# Changing a nanobody against a GST N-terminal domain-containing protein

The surface covered by the starting binder lay near the C-terminal end of the target, a GST N-terminal domain-containing protein. It comprised a short loop, the strand that follows it and one side of a neighboring helix. The binder was a nanobody of 112 residues. All structures and effects on binding described here were computed, and none was measured.

Target sequence: MHLIQGSSYRPSKLPPKPLEIWAYEGSPFCKLVREVLVELELPHLVRCCARGSPKRQMLYEKAGCFQVPYLVDPNTGVQMFESAEIVEYLQATYAL

Starting nanobody: EVQLVESGGGLVQAGGSLRLSCVASGIDFSDNHTAWYRQPPGNERDWVATIGEDMTFYADSVKGRFTVSRDNAKNTLYLQMNSLEPEDTATYYCWDPDNDIWGQGTLVTVSS

This is the structural model for those sequences.
């Protein structure tokens, strides 16, 4: 695990329900998404897909492949892969 | 009272197209996100598409084939479905997350 500098605050719209992010600790792509979640202070649940975790198979069954980061937003229904697209989605939906 | 009514479903051959409508009363669609979901026979509801203020989002299984749009003057949400496949067979629902209200659904059957 690498030490990471803290994120800066950005104003946001508060989602009524927490977001869900399927991720694992060592992924630089998951880090990009988590930094935006922290900067916008969006409540979220992390579904930890560590090596050996049954969550890898669960994600495969849910989404048709194992790929992280994967975002599920229960406030809008949106479910998507790809860190760059997830970042764009979060900023467009929740940034003020 | 808030009500959502879907229409436009039916039987269509694979490769065909349908356009679904969802008319709202008691709420104004122009303000926030609205979504389409579908429930295949014997399965749970799956997310299909969401339209927000400025952007649209699609499930991977429908990208490039389905288009969501909104006509604020008619307070109506649309789902244009092209290149339909038998796996698209489902009851389609519109959803208003702010009020947590679902329509009664419209059945789409895609035959091979």
């Amino acid at each position: 695990m690498h030490l990471i500098q803290g994120s800066s605050y950005r104003p946001s719209k508060l989602p009524p329900k927490p977001l869900e992010i399927w991720a694992y600790e060592g992924s630089p792509f998951c880090k990009l998404v988590r930094e935006v979640l922290v900067e916008l202070e969006l409540p979220h649940l992390v579904r930890c897909c560590a090596r050996g975790s049954p969550k890898r198979q669960m994600l495969y069954e849910k989404a048709g492949c194992f790929q992280v980061p994967y975002l599920v937003d229960p406030n809008t229904g949106v479910q998507m892969f790809e860190s760059a697209e997830i970042v764009e989605y979060l900023q467009a939906t929740y940034a003020l | 009272e808030v009500q959502l009514v879907e229409s436009g479903g039916g039987l269509v051959q694979a490769g065909g197209s349908l356009r679904l409508s969802c008319v709202a009363s008691g709420i104004d669609f122009s303000d926030n996100h609205t979504a389409w979901y579908r429930q295949p026979p014997g399965n749970e509801r799956d997310w299909v598409a969401t339209i927000g203020e400025d952007m649209t989002f699609y499930a991977d299984s429908v990208k490039g084939r389905f288009t969501v749009s909104r006509d604020n003057a008619k307070n109506t949400l649309y789902l244009q479905m092209n290149s339909l496949e038998p796996e698209d067979t489902a009851t389609y629902y519109c959803w208003d997350p702010d009020n947590d209200i679902w329509g009664q659904g419209t059945l789409v059957t895609v035959s091979s």

Residues are numbered sequentially along each chain, with no antibody numbering scheme. In the starting model, the nanobody met the target's loop with His33 of CDR1, which lay against Thr76, and Trp95 of CDR3, which lay against Asn75 and Thr76. Two framework residues reached the target's strand, Tyr37 at Gly77 and Trp47 along Gly77, Val78 and Gln79. In CDR2, Thr50 made a hydrogen bond to the backbone of target Thr76 and touched Val78. Met55 rested on target Glu88, and Phe57 covered a largely hydrophobic patch formed by Val78, Met80 and Tyr89.

All changes were made in the nanobody. Each mutant was built from the reference, meaning the best design up to that point, and was compared with it.

Mutant 1. N32Y + H33P + F57Y came out far behind the starting design in the prediction. It could not be placed on the target with confidence, so its contacts were unknown. Asn32 had made no steady contact, whereas His33 had touched target Thr76 and Phe57 had covered the hydrophobic patch. A bulky tyrosine next to a rigid proline may have distorted CDR1, but the three changes could not be judged separately.

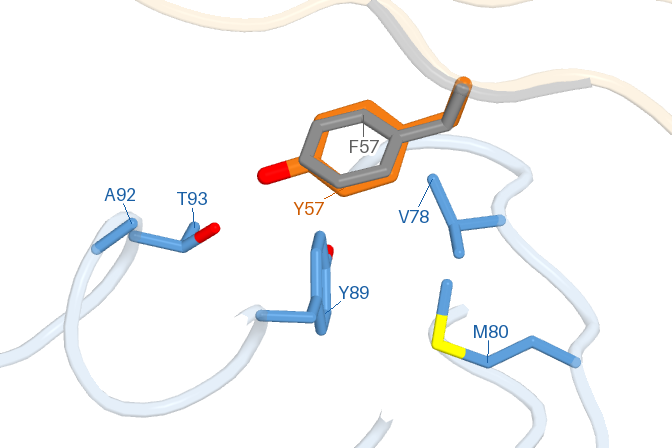
F57Y laid onto the earlier pose near target Val78, Met80 and Tyr89, with the old side chain gray, the new one orange and the target's residues blue. The close-ups each come from a single predicted structure, whose polar contacts are dashed; the discussion ignores those that don't recur across predictions.

Mutant 2. F57Y + D98T came out ahead in the prediction and became the reference. Tyr57 covered target Val78, Met80 and Tyr89 just as phenylalanine had, keeping the aromatic ring while adding a hydroxyl. Position 98 in CDR3 lost a negative charge but had no steady contact before or after. The contacts therefore did not explain the gain or show which change produced it. Tyrosine at 57 was evidently acceptable, which pointed to the CDR1 changes as the likelier trouble in mutant 1.

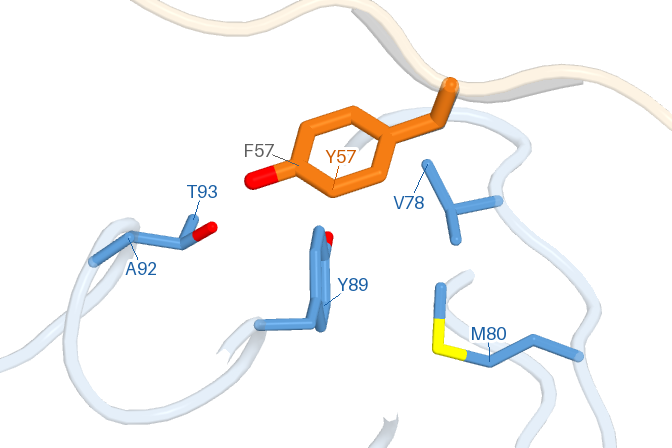
F57Y beside target Val78, Met80, Tyr89, Ala92 and Thr93.

Mutant 3. With T50S + Y57E + P97E, the nanobody fell far behind in the prediction, and no reliable pose emerged. Serine kept the hydroxyl of Thr50 but lacked the methyl group that may have helped it sit against target Val78. Glutamate at 57 put a charge where a ring had covered hydrophobic side chains, a plausible cost because charged groups resist leaving water. Pro97 in CDR3 had only grazed target Asn75, though replacing it could have loosened that CDR.

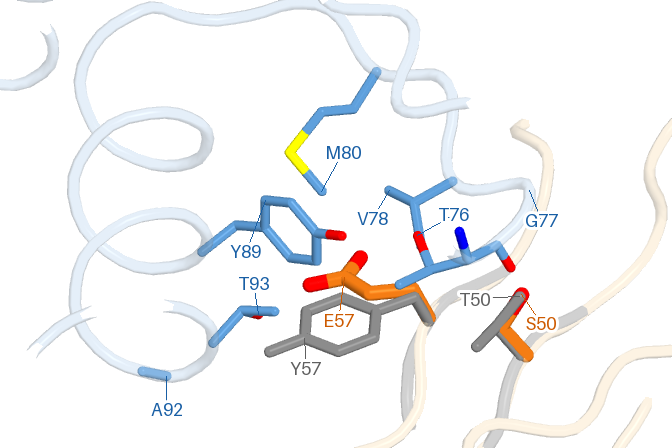
Y57E and T50S laid onto the earlier pose, with target Thr76, Val78, Met80 and Tyr89.

Mutant 4. T50D + P97R also finished far behind in the prediction, with no dependable placement on the target. Thr50 had combined a hydrogen bond to the backbone of target Thr76 with contact to Val78. Aspartate's charged side chain normally cannot donate a hydrogen bond and is a poor neighbor for valine. That was one possible cause, but the long, charged arginine replacing Pro97 could also have contributed.

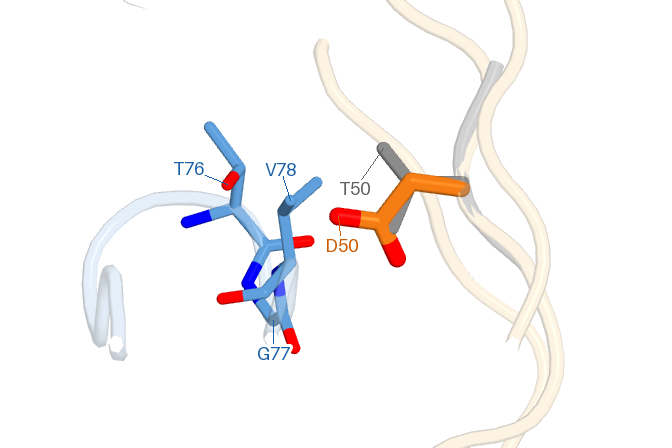
T50D laid onto the earlier pose beside target Thr76, Gly77 and Val78.

Mutant 5. The prediction put E53I + Y57V far behind the reference and left its pose uncertain. Glu53 in CDR2 had had no steady partner on the target, while Tyr57 had spanned Val78, Met80 and Tyr89. Valine is hydrophobic but short, and probably could not cover the same area. Greasiness alone might thus have been insufficient at 57, although an effect of Ile53 could not be excluded.

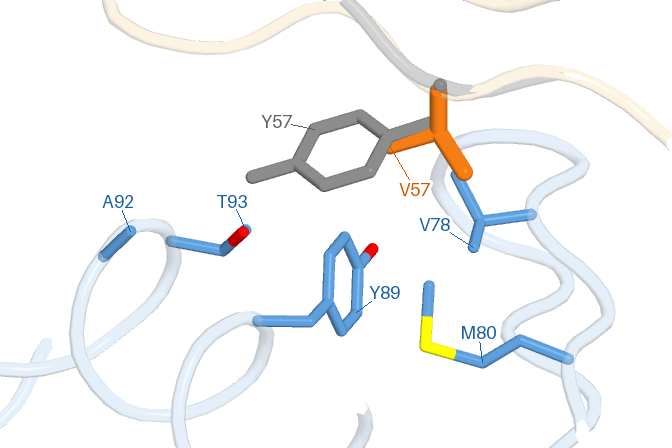
Y57V laid onto the earlier pose near target Val78, Met80 and Tyr89.

Mutant 6. H33P, made alone, came out behind in the prediction. His33 had rested against target Thr76, and the proline made no steady contact. Proline is shorter than histidine, restricts the backbone and lacks an amide hydrogen. The setback could have reflected the lost contact, a change in the shape of CDR1, or both.

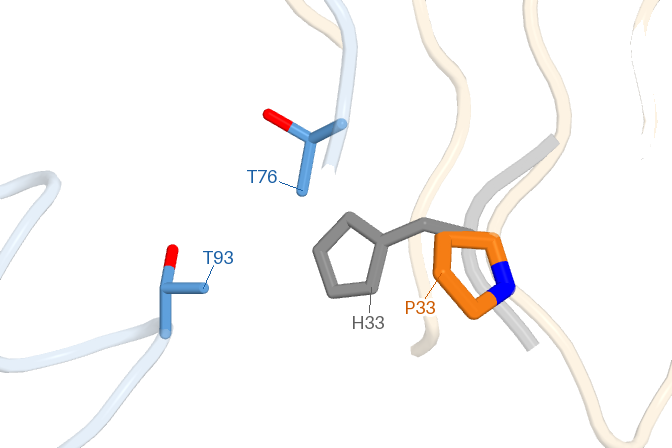
H33P with target Thr76 and Thr93.

Mutant 7. H33P + G52I + T98Y came out about level in the prediction, and the reference was kept. Gly52 in CDR2 had made no steady contact, but isoleucine there reached target Thr76. This time Pro33 also touched Thr76, and the nanobody's Met55 gained a contact with target Ala92. Position 98 still had no steady partner. Since H33P alone had been a setback, the other changes seemed to offset it, perhaps through the new packing by Ile52.

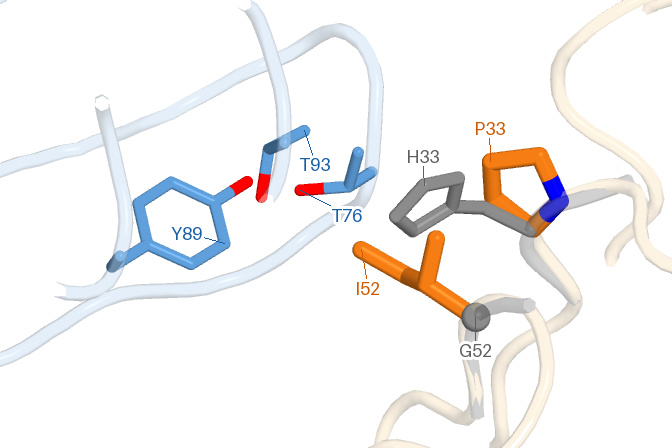
H33P and G52I with target Thr76, Tyr89 and Thr93.

Mutant 8. M55R moved ahead in the prediction and was carried forward as the new reference. Although Met55 had touched target Glu88 in the starting model, it had no steady contact in the design from mutant 2. Arg55 lay against Ala92 on the target's helix. Arginine's long stem can pack on a small residue while its charged tip stays in water, which may explain the gain. No salt bridge to Glu88 was seen.

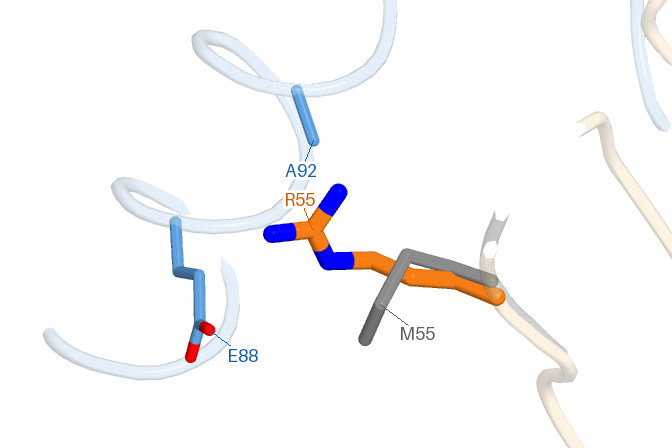
M55R beside target Glu88 and Ala92.

Mutant 9. H33P, now made in the reference carrying Arg55, again came out behind in the prediction. As in mutant 6, the histidine's contact with target Thr76 disappeared and proline offered nothing steady in its place. The same result in two backgrounds strengthened the case for histidine over proline beside the target's loop.

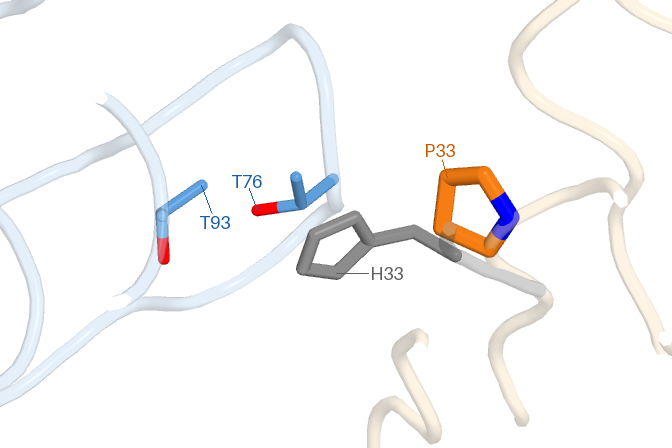
H33P with target Thr76 and Thr93.

Mutant 10. P97T landed behind the reference in the prediction. Pro97 had brushed target Asn75, and threonine brushed both Asn75 and Thr76. Such faint contacts did not account for the loss. Proline may have mattered more for holding the short CDR3 in shape, close to Trp95, than for touching the target itself.

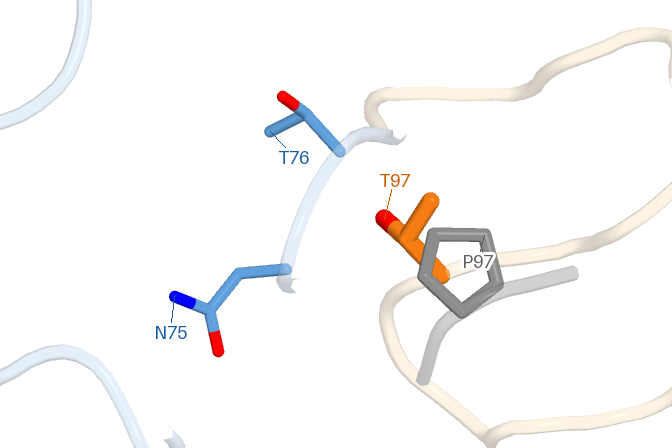
P97T beside target Asn75 and Thr76.

Mutant 11. For Y57L + W95F + P97S, the prediction was far behind the reference and yielded no trustworthy pose. Leucine removed the flat ring that had covered target Val78, Met80 and Tyr89. Phenylalanine offered less surface than Trp95 had presented to target Asn75 and Thr76, and serine removed the constraint of Pro97. These mild-looking changes may have weakened the hold on both the patch and the loop, but their shares were unknown.

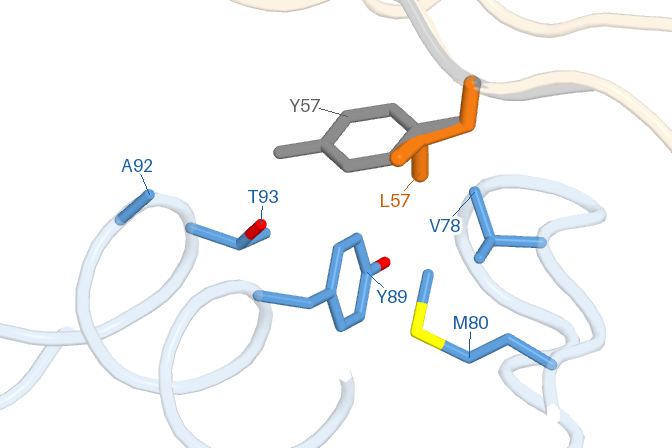
Y57L laid onto the earlier pose near target Val78, Met80 and Tyr89.

Mutant 12. R55Y + Y57D dropped far behind in the prediction, and the nanobody found no convincing position. Tyrosine replaced the flexible arginine that had rested on target Ala92, while aspartate brought a short, charged side chain to the position that had covered Val78, Met80 and Tyr89. Aspartate looked poorly suited to that patch, as glutamate had, but either change might have been responsible.

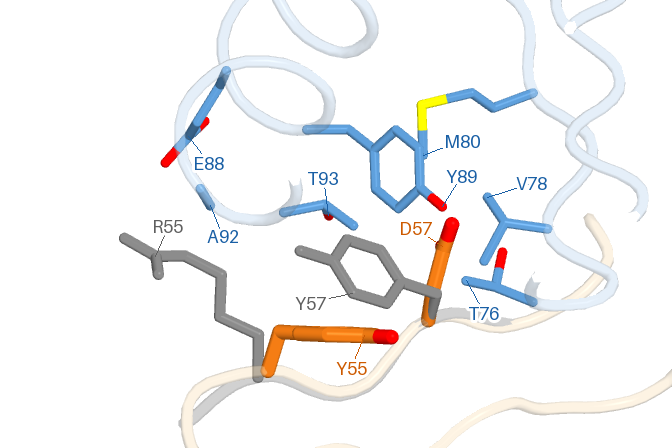
Y57D and R55Y laid onto the earlier pose, with target Val78, Met80, Tyr89 and Ala92.

Mutant 13. N32Y + R55Y ended far behind in the prediction as well, its pose unresolved even though Tyr57 was intact. Asn32 had no steady contact to lose, whereas Arg55 had been touching target Ala92. A stiff ring may have fitted badly against the helix, or Tyr32 may have disturbed CDR1. Each change had already appeared in a mutant that fared very poorly, but neither had been made alone.

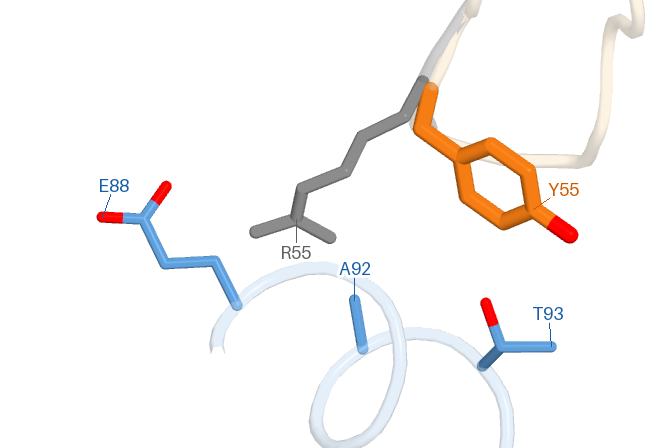
R55Y with target Glu88, Ala92 and Thr93.

Mutant 14. D28K + F29V + G52I came out ahead in the prediction, and all three changes entered the reference. Positions 28 and 29 in CDR1 had no steady contact before or after. Ile52 packed against target Thr76, as in mutant 7, supplying a nonpolar surface that glycine lacked. The nanobody's Arg55 also gained a hydrogen bond to target Thr93. These new contacts offered a reasonable explanation, although indirect help from the CDR1 changes remained possible.

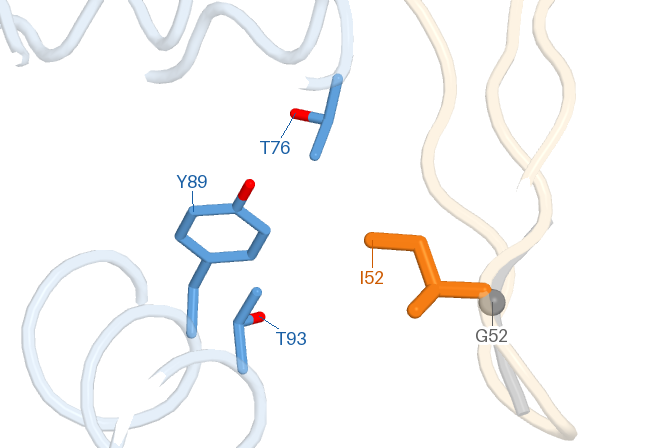
G52I with target Thr76, Tyr89 and Thr93.

Mutant 15. The single change I52R left the nanobody far behind in the prediction. Where isoleucine had touched target Thr76, arginine lay against Met80 and Tyr89, and the nanobody adopted a different pose. The long, charged side chain apparently could not be accommodated in the earlier arrangement. Arginine had helped at 55, so its value depended on where it sat, and new contacts were no guarantee of a gain.

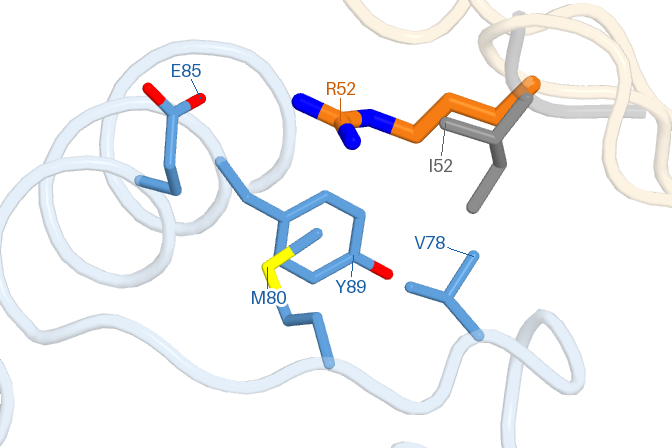
I52R with the old binder laid onto the new pose, near target Val78, Met80, Glu85 and Tyr89.

Mutant 16. S30E + H33P + T98D roughly tied with the reference in the prediction and was not carried forward. Position 30 in CDR1 and position 98 had no steady contact in either form, and Pro33 again lost the histidine's contact with target Thr76. The contacts did not explain why this carried no clear cost. Ile52, present here and in mutant 7, may have made His33 less important by covering the same threonine.

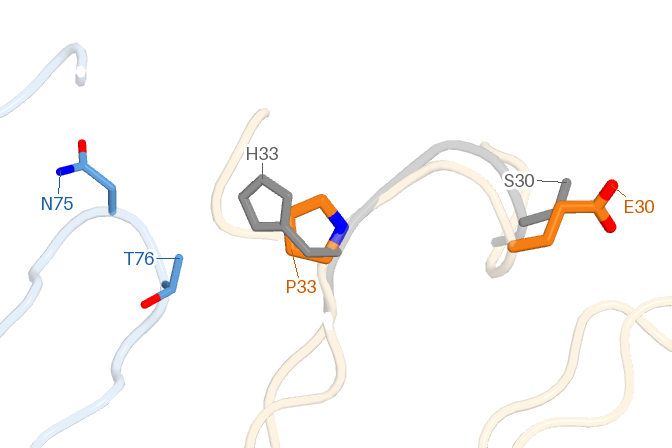
H33P and S30E with target Asn75 and Thr76.

The best design overall was mutant 14, which carried D28K + F29V + G52I + M55R + F57Y + D98T relative to the start. It came out far ahead of the starting nanobody in the prediction, and its modelled interface was moderately confident.

Final nanobody: EVQLVESGGGLVQAGGSLRLSCVASGIKVSDNHTAWYRQPPGNERDWVATIIEDRTYYADSVKGRFTVSRDNAKNTLYLQMNSLEPEDTATYYCWDPTNDIWGQGTLVTVSS

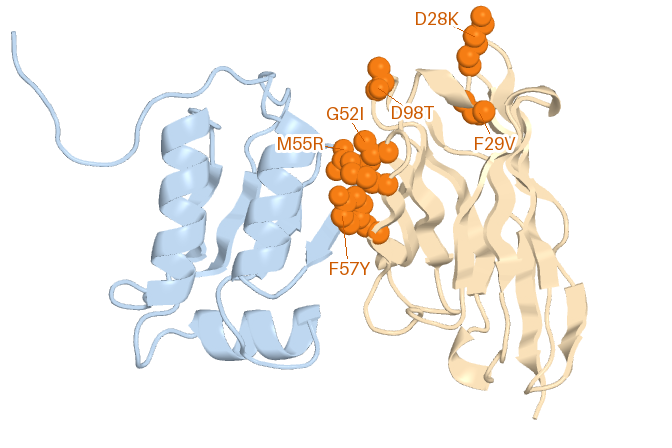
The whole final complex, with the target pale blue, the binder pale orange and the side chains that differ from the start as orange spheres.

Against this target, the predictions favored a binder that gathered closely around Thr76 in the loop, using His33, Thr50, Ile52 and Trp95. Thr50 supplied a small, neutral side chain that hydrogen-bonded to the target's backbone, and Ile52 added compact hydrophobic bulk. Along the target's strand, Trp47, which was never varied, covered Gly77 through Gln79. The patch of Val78, Met80 and Tyr89 appeared to want an aromatic ring at binder position 57. On the helix, the long, polar-tipped Arg55 packed on target Ala92 and hydrogen-bonded to its backbone and to Thr93.

The clearest changes to avoid in the predictions were arginine at binder position 52, threonine in place of Pro97 and, in some backgrounds, proline at 33. Acidic or aliphatic residues at 57, serine or aspartate at 50, phenylalanine at 95 and tyrosine at 32 or 55 also warranted caution, though they were seen only alongside other changes. Overall, the predictions favored keeping the aromatic and backbone contacts while extending CDR2 side chains toward the target's loop and helix.